The target is the sulfate transporter/antisigma-factor antagonist STAS from Marinomonas.

Target sequence: MINCVKRDGVATIEIQGAFDFSCHKGFTEAIEKLKAEEVVRVDLSQTTYLDSSALGMLILLRDHVKVVNGSVVLFSPDETVNNALKMANFDRLFKIER

Starting nanobody, numbered sequentially along the chain: QVQLQESGGGSVQPGGSLTLSCAASGYTDSFVQTGWFRQAPGKENEGVAAILSRRGATTYADSVKGRFTISRDNAKDTVYLRMNSLKPEDTAIYYCASHIFDVETNSLNKYWGQGTQVTVSS

The two are predicted to dock like this:
Amino acid sequence: MINCVKRDGVATIEIQGAFDFSCHKGFTEAIEKLKAEEVVRVDLSQTTYLDSSALGMLILLRDHVKVVNGSVVLFSPDETVNNALKMANFDRLFKIER
Amino acid sequence: QVQLQESGGGSVQPGGSLTLSCAASGYTDSFVQTGWFRQAPGKENEGVAAILSRRGATTYADSVKGRFTISRDNAKDTVYLRMNSLKPEDTAIYYCASHIFDVETNSLNKYWGQGTQVTVSS
Repeated sequence: MINCVKRDGVATIEIQGAFDFSCHKGFTEAIEKLKAEEVVRVDLSQTTYLDSSALGMLILLRDHVKVVNGSVVLFSPDETVNNALKMANFDRLFKIER
Repeated sequence: QVQLQESGGGSVQPGGSLTLSCAASGYTDSFVQTGWFRQAPGKENEGVAAILSRRGATTYADSVKGRFTISRDNAKDTVYLRMNSLKPEDTAIYYCASHIFDVETNSLNKYWGQGTQVTVSS
């Protein structure tokens, strides 16, 4: 389940449960609503699993936000999700906050 | 396999116009976003413009807003960047990148073009 909350110039995309291709429509709708925020957070604190389509969606977000000189932060992945991100070298592409 | 081909680069004087094209071939039935990026000599790669396929929503870097227009021809799977009022600072290699959904692997893949040179000088 995808939810987007905006507060104090920060947009937060919250992902609850599995982050897989079923999230594609909701994720791209969240991207369409962005208005050049300096920081876009992807809140992974309730994310139980992610797959290769989720990795692609994160790259999509990063490229989109780069156009407006914003940044993307991945927030609070658990150990399983964080390990998946590290295996894909996403710690080199994104700032990951615990 | 998916291939992106940029065209339309060249040399113009300040104040001139160019239109860049990014044509997709191969596996293109589900592209999601196309963006234009540029790299000037000695500078970092920067974003220029992007268009999302679902509703055609567009986004522009502040440095090009009002001068550049990104658009899409759905019938030909081609994305355009119309560049007006060009400045010497716009001199760069311009790359398109597309995010395309691959139904066979159920994945969202990113593809780059080879780049096209734009030179703005008197």

All structures and binding effects described here are inferred by computation, not observed in experiments.

## Positions 101 and 106

What happens when the binder's CDR3 receives F101V and N106W? This design is far inferior to the start by the score. Phe101 and Asn106 both rest against the target's Phe21 beforehand, but the variant has no reliable pose, so we cannot trace new contacts or blame either replacement alone.

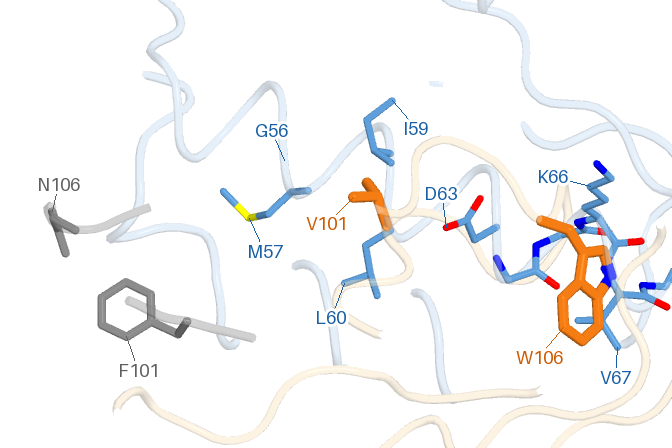
N106W and F101V laid onto the earlier pose, with old side chains gray, new ones orange and target residues, including Leu60, Asp63 and His64, blue. Only one of the repeated predictions is pictured each time, with dashes for its possible hydrogen bonds; only those that persist from model to model count as bonds in the text.

## Position 108

How does L108Y in CDR3 compare? The score is essentially unchanged, and the start remains the current lead. Leu108 covers the target's Gly56, Met57 and Leu60. Tyrosine gives up Leu60, reaches Phe21 and Ser53, and hydrogen-bonds to His24. More contacts need not mean a better design.

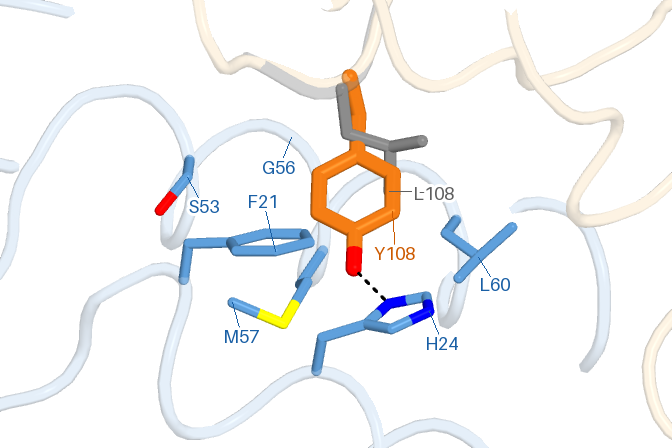
L108Y with target Phe21, His24, Gly56, Met57 and Leu60.

## Position 52

And L52Y, in CDR2? It is level with the current lead by the score and is not kept. Tyrosine retains leucine's contact with target Glu32, adds Ile31 and hydrogen-bonds to His64. Meanwhile, binder Gln33 loses its bond to His64 and binder Val32 leaves Leu60, so gains and losses may cancel.

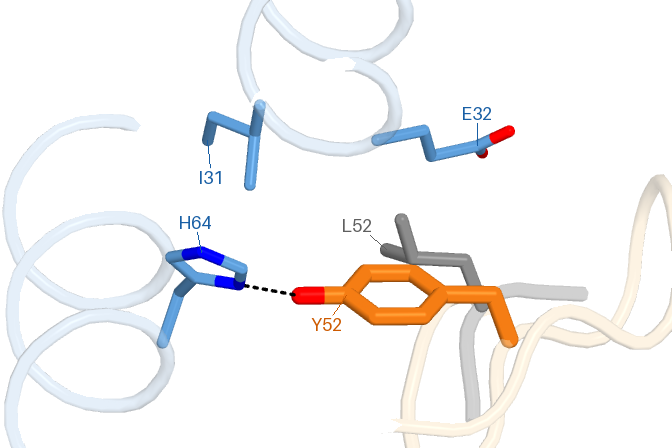
L52Y with target Ile31, Glu32 and His64.

## Positions 55 and 106

What about R55L in CDR2 with N106D in CDR3? The pair is predicted to destabilize the complex greatly. Arg55 lies against target Glu32, and Asn106 against Phe21. Losing a positive charge beside glutamate could hurt, as could placing a negative one beside an aromatic ring, but no dependable pose emerges to show either.

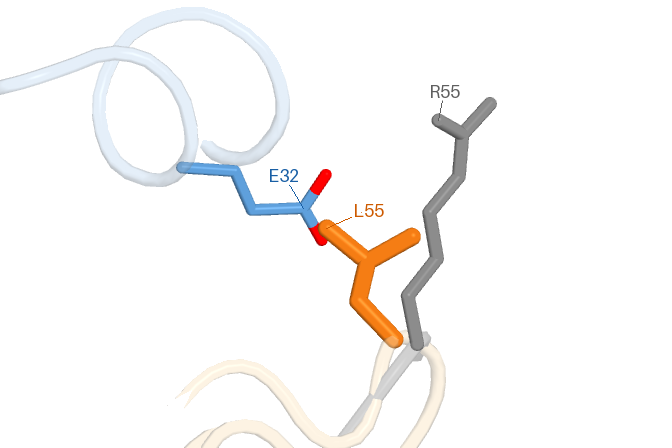
R55L laid onto the earlier pose, with target Glu32.

## Position 106

Where does N106K take us? This design is superior by the score and becomes the current lead. Asparagine sits against the target's Phe21, whereas lysine only grazes Ser53 in this model. The contacts do not explain the gain.

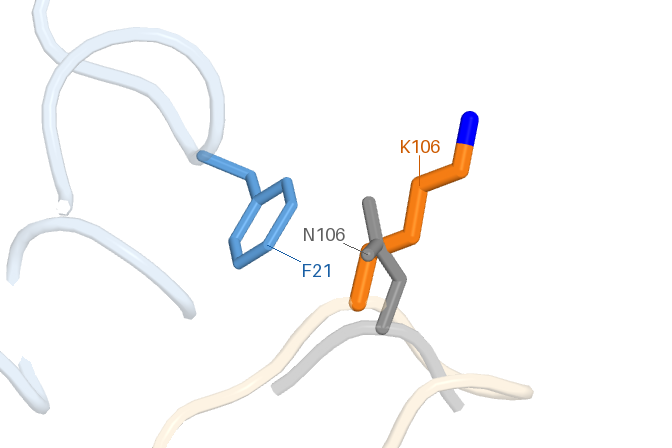
N106K with target Phe21.

## Position 33

What does Q33M do in CDR1? It is predicted to stabilize the complex and joins Lys106 in the current lead. Glutamine touches target Leu60 and hydrogen-bonds to His64; methionine fits against both, plus Asp63. Its flexible, nonpolar chain plausibly suits this helical surface, and binder Thr59 takes over hydrogen bonding to His64, although Leu52 and Arg55 of the binder each lose a contact.

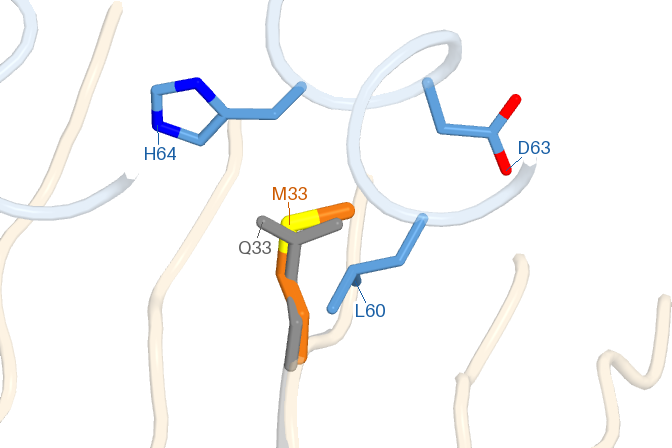
Q33M with target Leu60, Asp63 and His64.

## Position 110

How does K110Y fare in CDR3? By the score, it is far inferior to the current lead. Lysine forms a salt bridge with the target's Asp63. Tyrosine still touches that aspartate and hydrogen-bonds to it, which suggests that a neutral bond cannot substitute for the charge pairing.

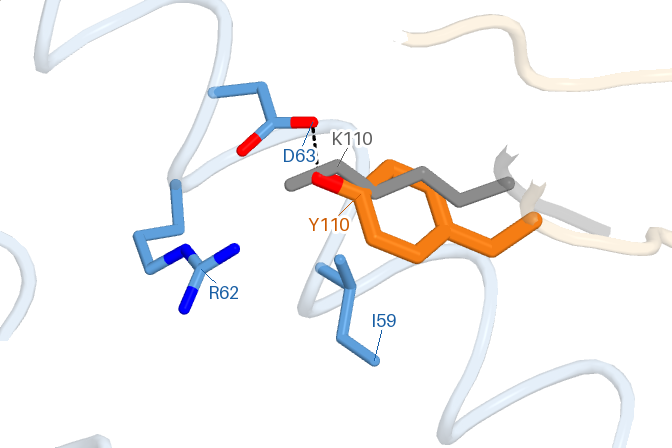
K110Y with target Ile59, Arg62 and Asp63.

## Positions 32 and 101

Suppose we combine V32I in CDR1 with F101L in CDR3? The design is superior by the score, and both replacements enter the current lead. Isoleucine keeps valine's contact with target Leu60. Leucine keeps phenylalanine's contact with Phe21 and adds His24, while binder Leu52 gains Ile31. A closer nonpolar fit is plausible, but this comparison cannot divide the credit.

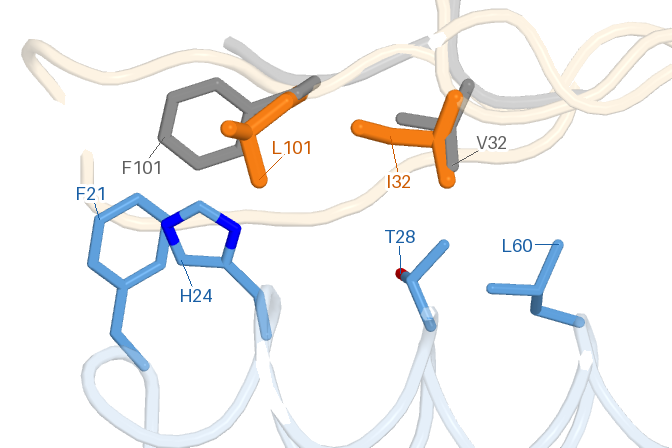
V32I and F101L with target Phe21, His24, Thr28 and Leu60.

## Position 99

What follows from H99D in CDR3? A large destabilization of the complex is predicted. Histidine lies against the target's Ile59, Leu60 and Asp63 and hydrogen-bonds to Asp63. The variant cannot be placed with confidence, but aspartate would presumably cover less surface and set two negative charges side by side.

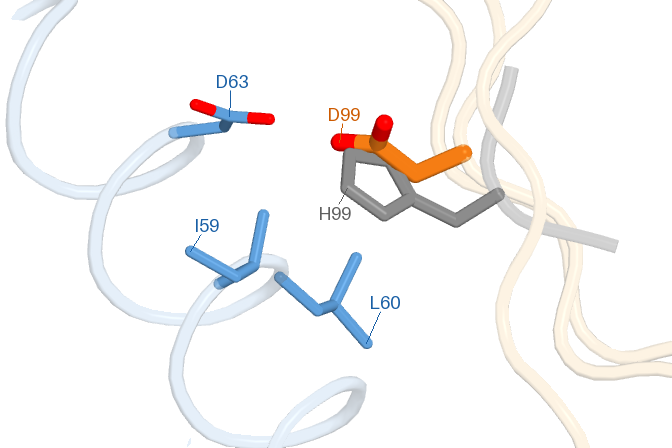
H99D with target Ile59, Leu60 and Asp63.

## Positions 101 and 107

How do L101E and S107F behave together in CDR3? They make a design inferior by the score. Glutamate hydrogen-bonds to target His24 but abandons leucine's contact with Phe21. Phenylalanine settles against target Ser52 and Ser53, where serine only brushed Phe21 and Ser53. Lost nonpolar packing may be the cost, though either replacement could be responsible.

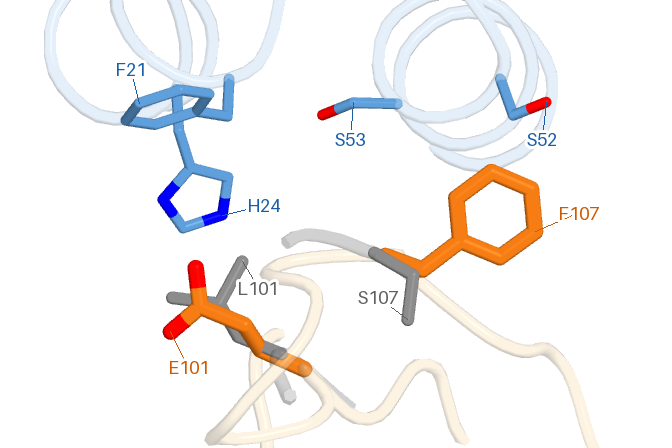
L101E and S107F with target Phe21, His24, Ser52 and Ser53.

## Positions 52 and 107

What if L52F accompanies S107N? The score barely moves, and the current lead stays. Phenylalanine adds target Thr28 and His64 to leucine's contacts with Ile31 and Glu32, and asparagine hydrogen-bonds to target Ser52. However, binder Ile32 shifts from Leu60 to His24, and Leu101 lets go of His24. The interface seems rearranged without net benefit.

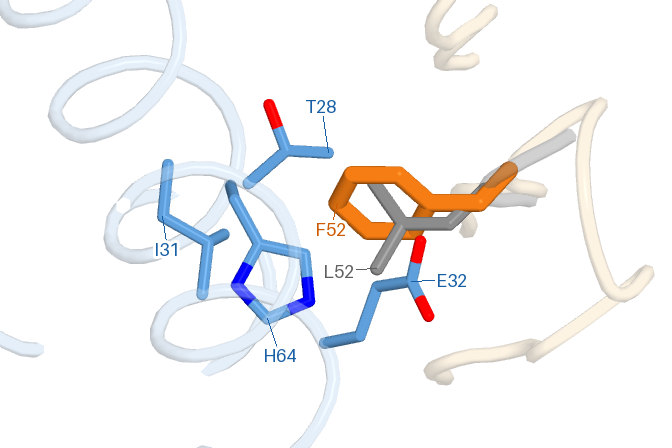
L52F with target Thr28, Ile31, Glu32 and His64.

## Position 32

What is the effect of I32R in CDR1? It is predicted to destabilize the complex severely. Isoleucine nestles against the target's Leu60, while arginine only skims His24, Thr28 and Leu60. A long, charged side chain appears poorly matched to this nonpolar contact.

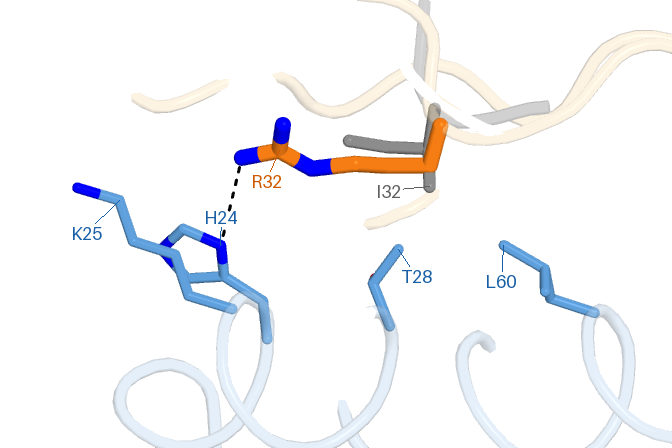
I32R with target His24, Lys25, Thr28 and Leu60.

## Positions 32 and 55

How about two aromatic replacements, I32W and R55F? The result is far inferior by the score. Ile32 meets target Leu60 and Arg55 meets Glu32 in the current lead, but the variant yields no trustworthy pose. Crowding by tryptophan and loss of arginine's charge are both possible causes.

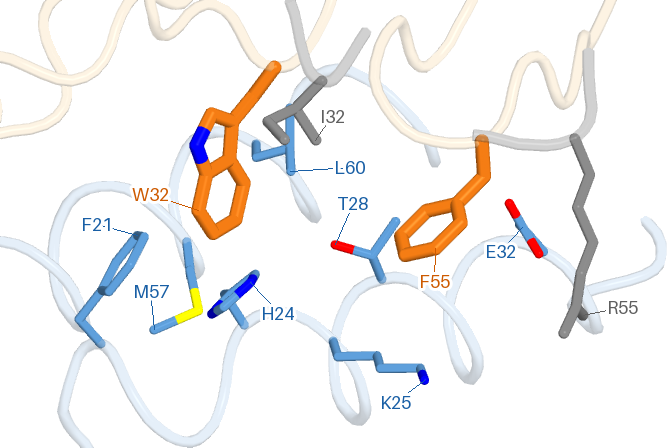
I32W and R55F with target residues including His24, Thr28, Glu32 and Leu60.

## Valine at position 32

What does I32V, a return to the starting residue, tell us? Predicted stability stays about the same, and the current lead keeps isoleucine. Both side chains contact target Leu60. Since the extra carbon seems to matter little, the earlier gain from V32I with F101L probably comes mainly from Leu101.

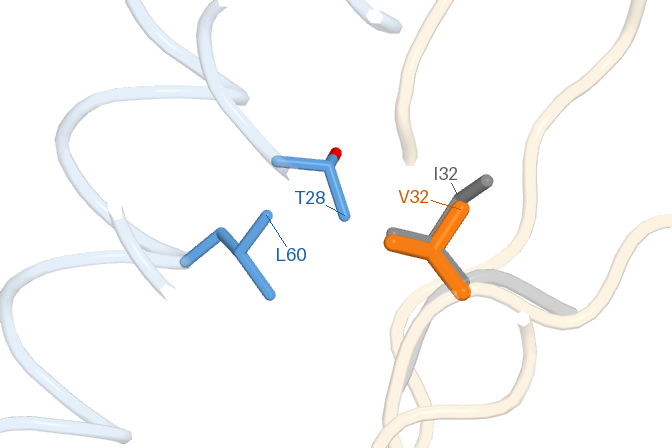
I32V with target Thr28 and Leu60.

## Position 102

What does D102E change in CDR3? By the score, very little, so it is not carried forward. Aspartate and glutamate alike make only glancing contact with the target's Phe21, and the longer chain finds no new partner.

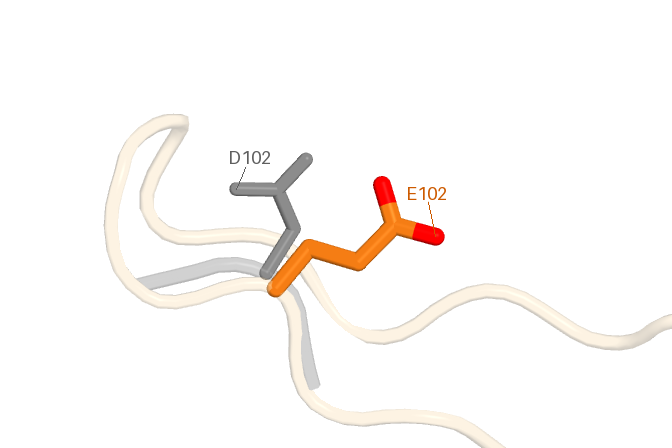
D102E, with no target residue near enough to be drawn.

## Positions 54 and 106

Where do R54A in CDR2 and K106T in CDR3 leave us? Together they are predicted to destabilize the complex sharply. Arg54, salt-bridged to target Glu29 at the start, now sits near the like-charged Lys25; alanine merely brushes Glu32. Lys106 lies against Phe21 in the current lead, and so does threonine. Two positive charges disappear, but the contacts do not reveal which replacement matters.

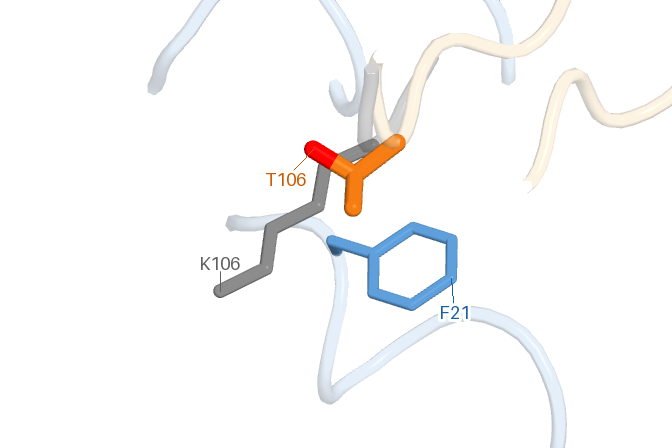
K106T with target Phe21.

## An aromatic exchange at position 99

How does H99F compare with the current lead? It is far inferior by the score. Phenylalanine preserves histidine's packing against target Ile59, Leu60 and Asp63 but cannot hydrogen-bond to Asp63, and binder Lys110 ends up near the target's positive Arg62. Taken with H99D, this suggests the position needs a hydrogen-bond donor as well as bulk.

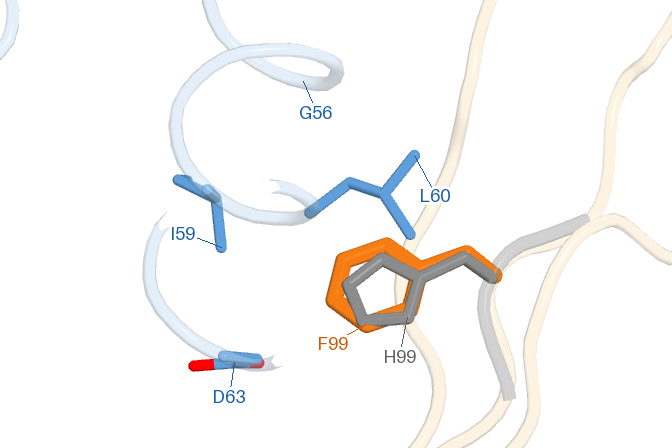
H99F with target Gly56, Ile59, Leu60 and Asp63.

## Positions 102 and 103

What comes of D102L with V103A in CDR3? The design is comparable by the score, and neither replacement is kept. Before and after, both positions scarcely reach the target's Phe21, which probably explains why their chemistry matters so little.

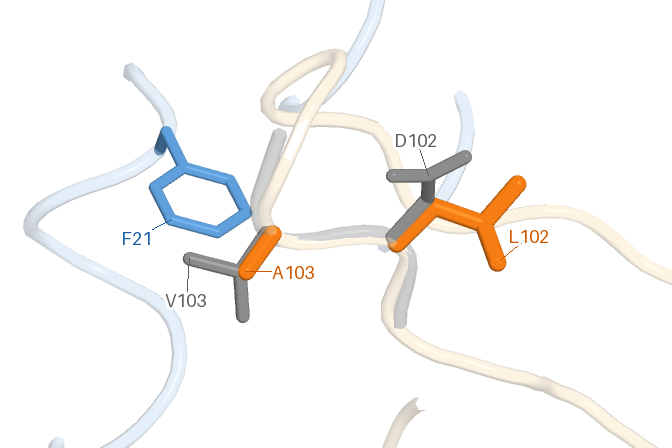
D102L and V103A with target Phe21.

## What the target wants

The best design overall carries V32I, Q33M, F101L and N106K and is far superior to the start by the score, with a confidently predicted interface.

Its sequence: QVQLQESGGGSVQPGGSLTLSCAASGYTDSFIMTGWFRQAPGKENEGVAAILSRRGATTYADSVKGRFTISRDNAKDTVYLRMNSLKPEDTAIYYCASHILDVETKSLNKYWGQGTQVTVSS

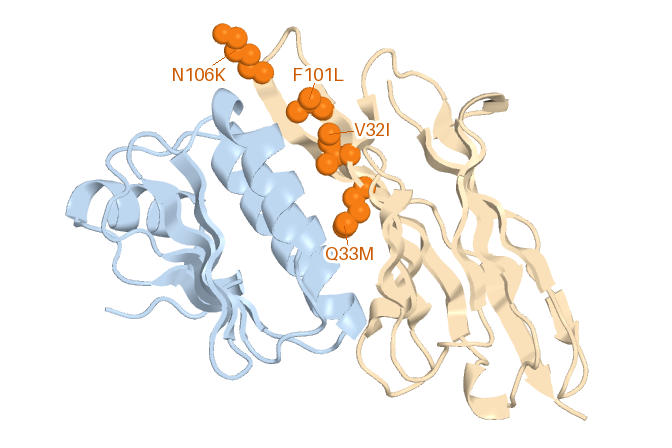
The final complex, with the target pale blue, the binder pale orange and side chains that differ from the start as orange spheres.

The predictions favor moderately sized nonpolar side chains against the target's helices. Binder Ile32 or Val32, Met33 and Leu108 gather around target Leu60, while Leu101 meets Phe21 and His24. Lysine is favored at binder position 106, though the reason is unclear.

Target Asp63 appears to want specific polar partners: a hydrogen bond from His99 and a salt bridge from Lys110. Binder Thr59 and the framework residues Phe37 and Asn45 add contacts around target Asp63, His64, Lys66 and Val67, but their importance is untested.

Larger rings at binder positions 52 and 108 bring no predicted advantage, and positions 102 and 103 seem tolerant. The predictions argue against arginine at 32, aspartate or phenylalanine at 99, and tyrosine at 110. Keeping binder Arg54 and Arg55 is also prudent, although the evidence comes only from paired replacements.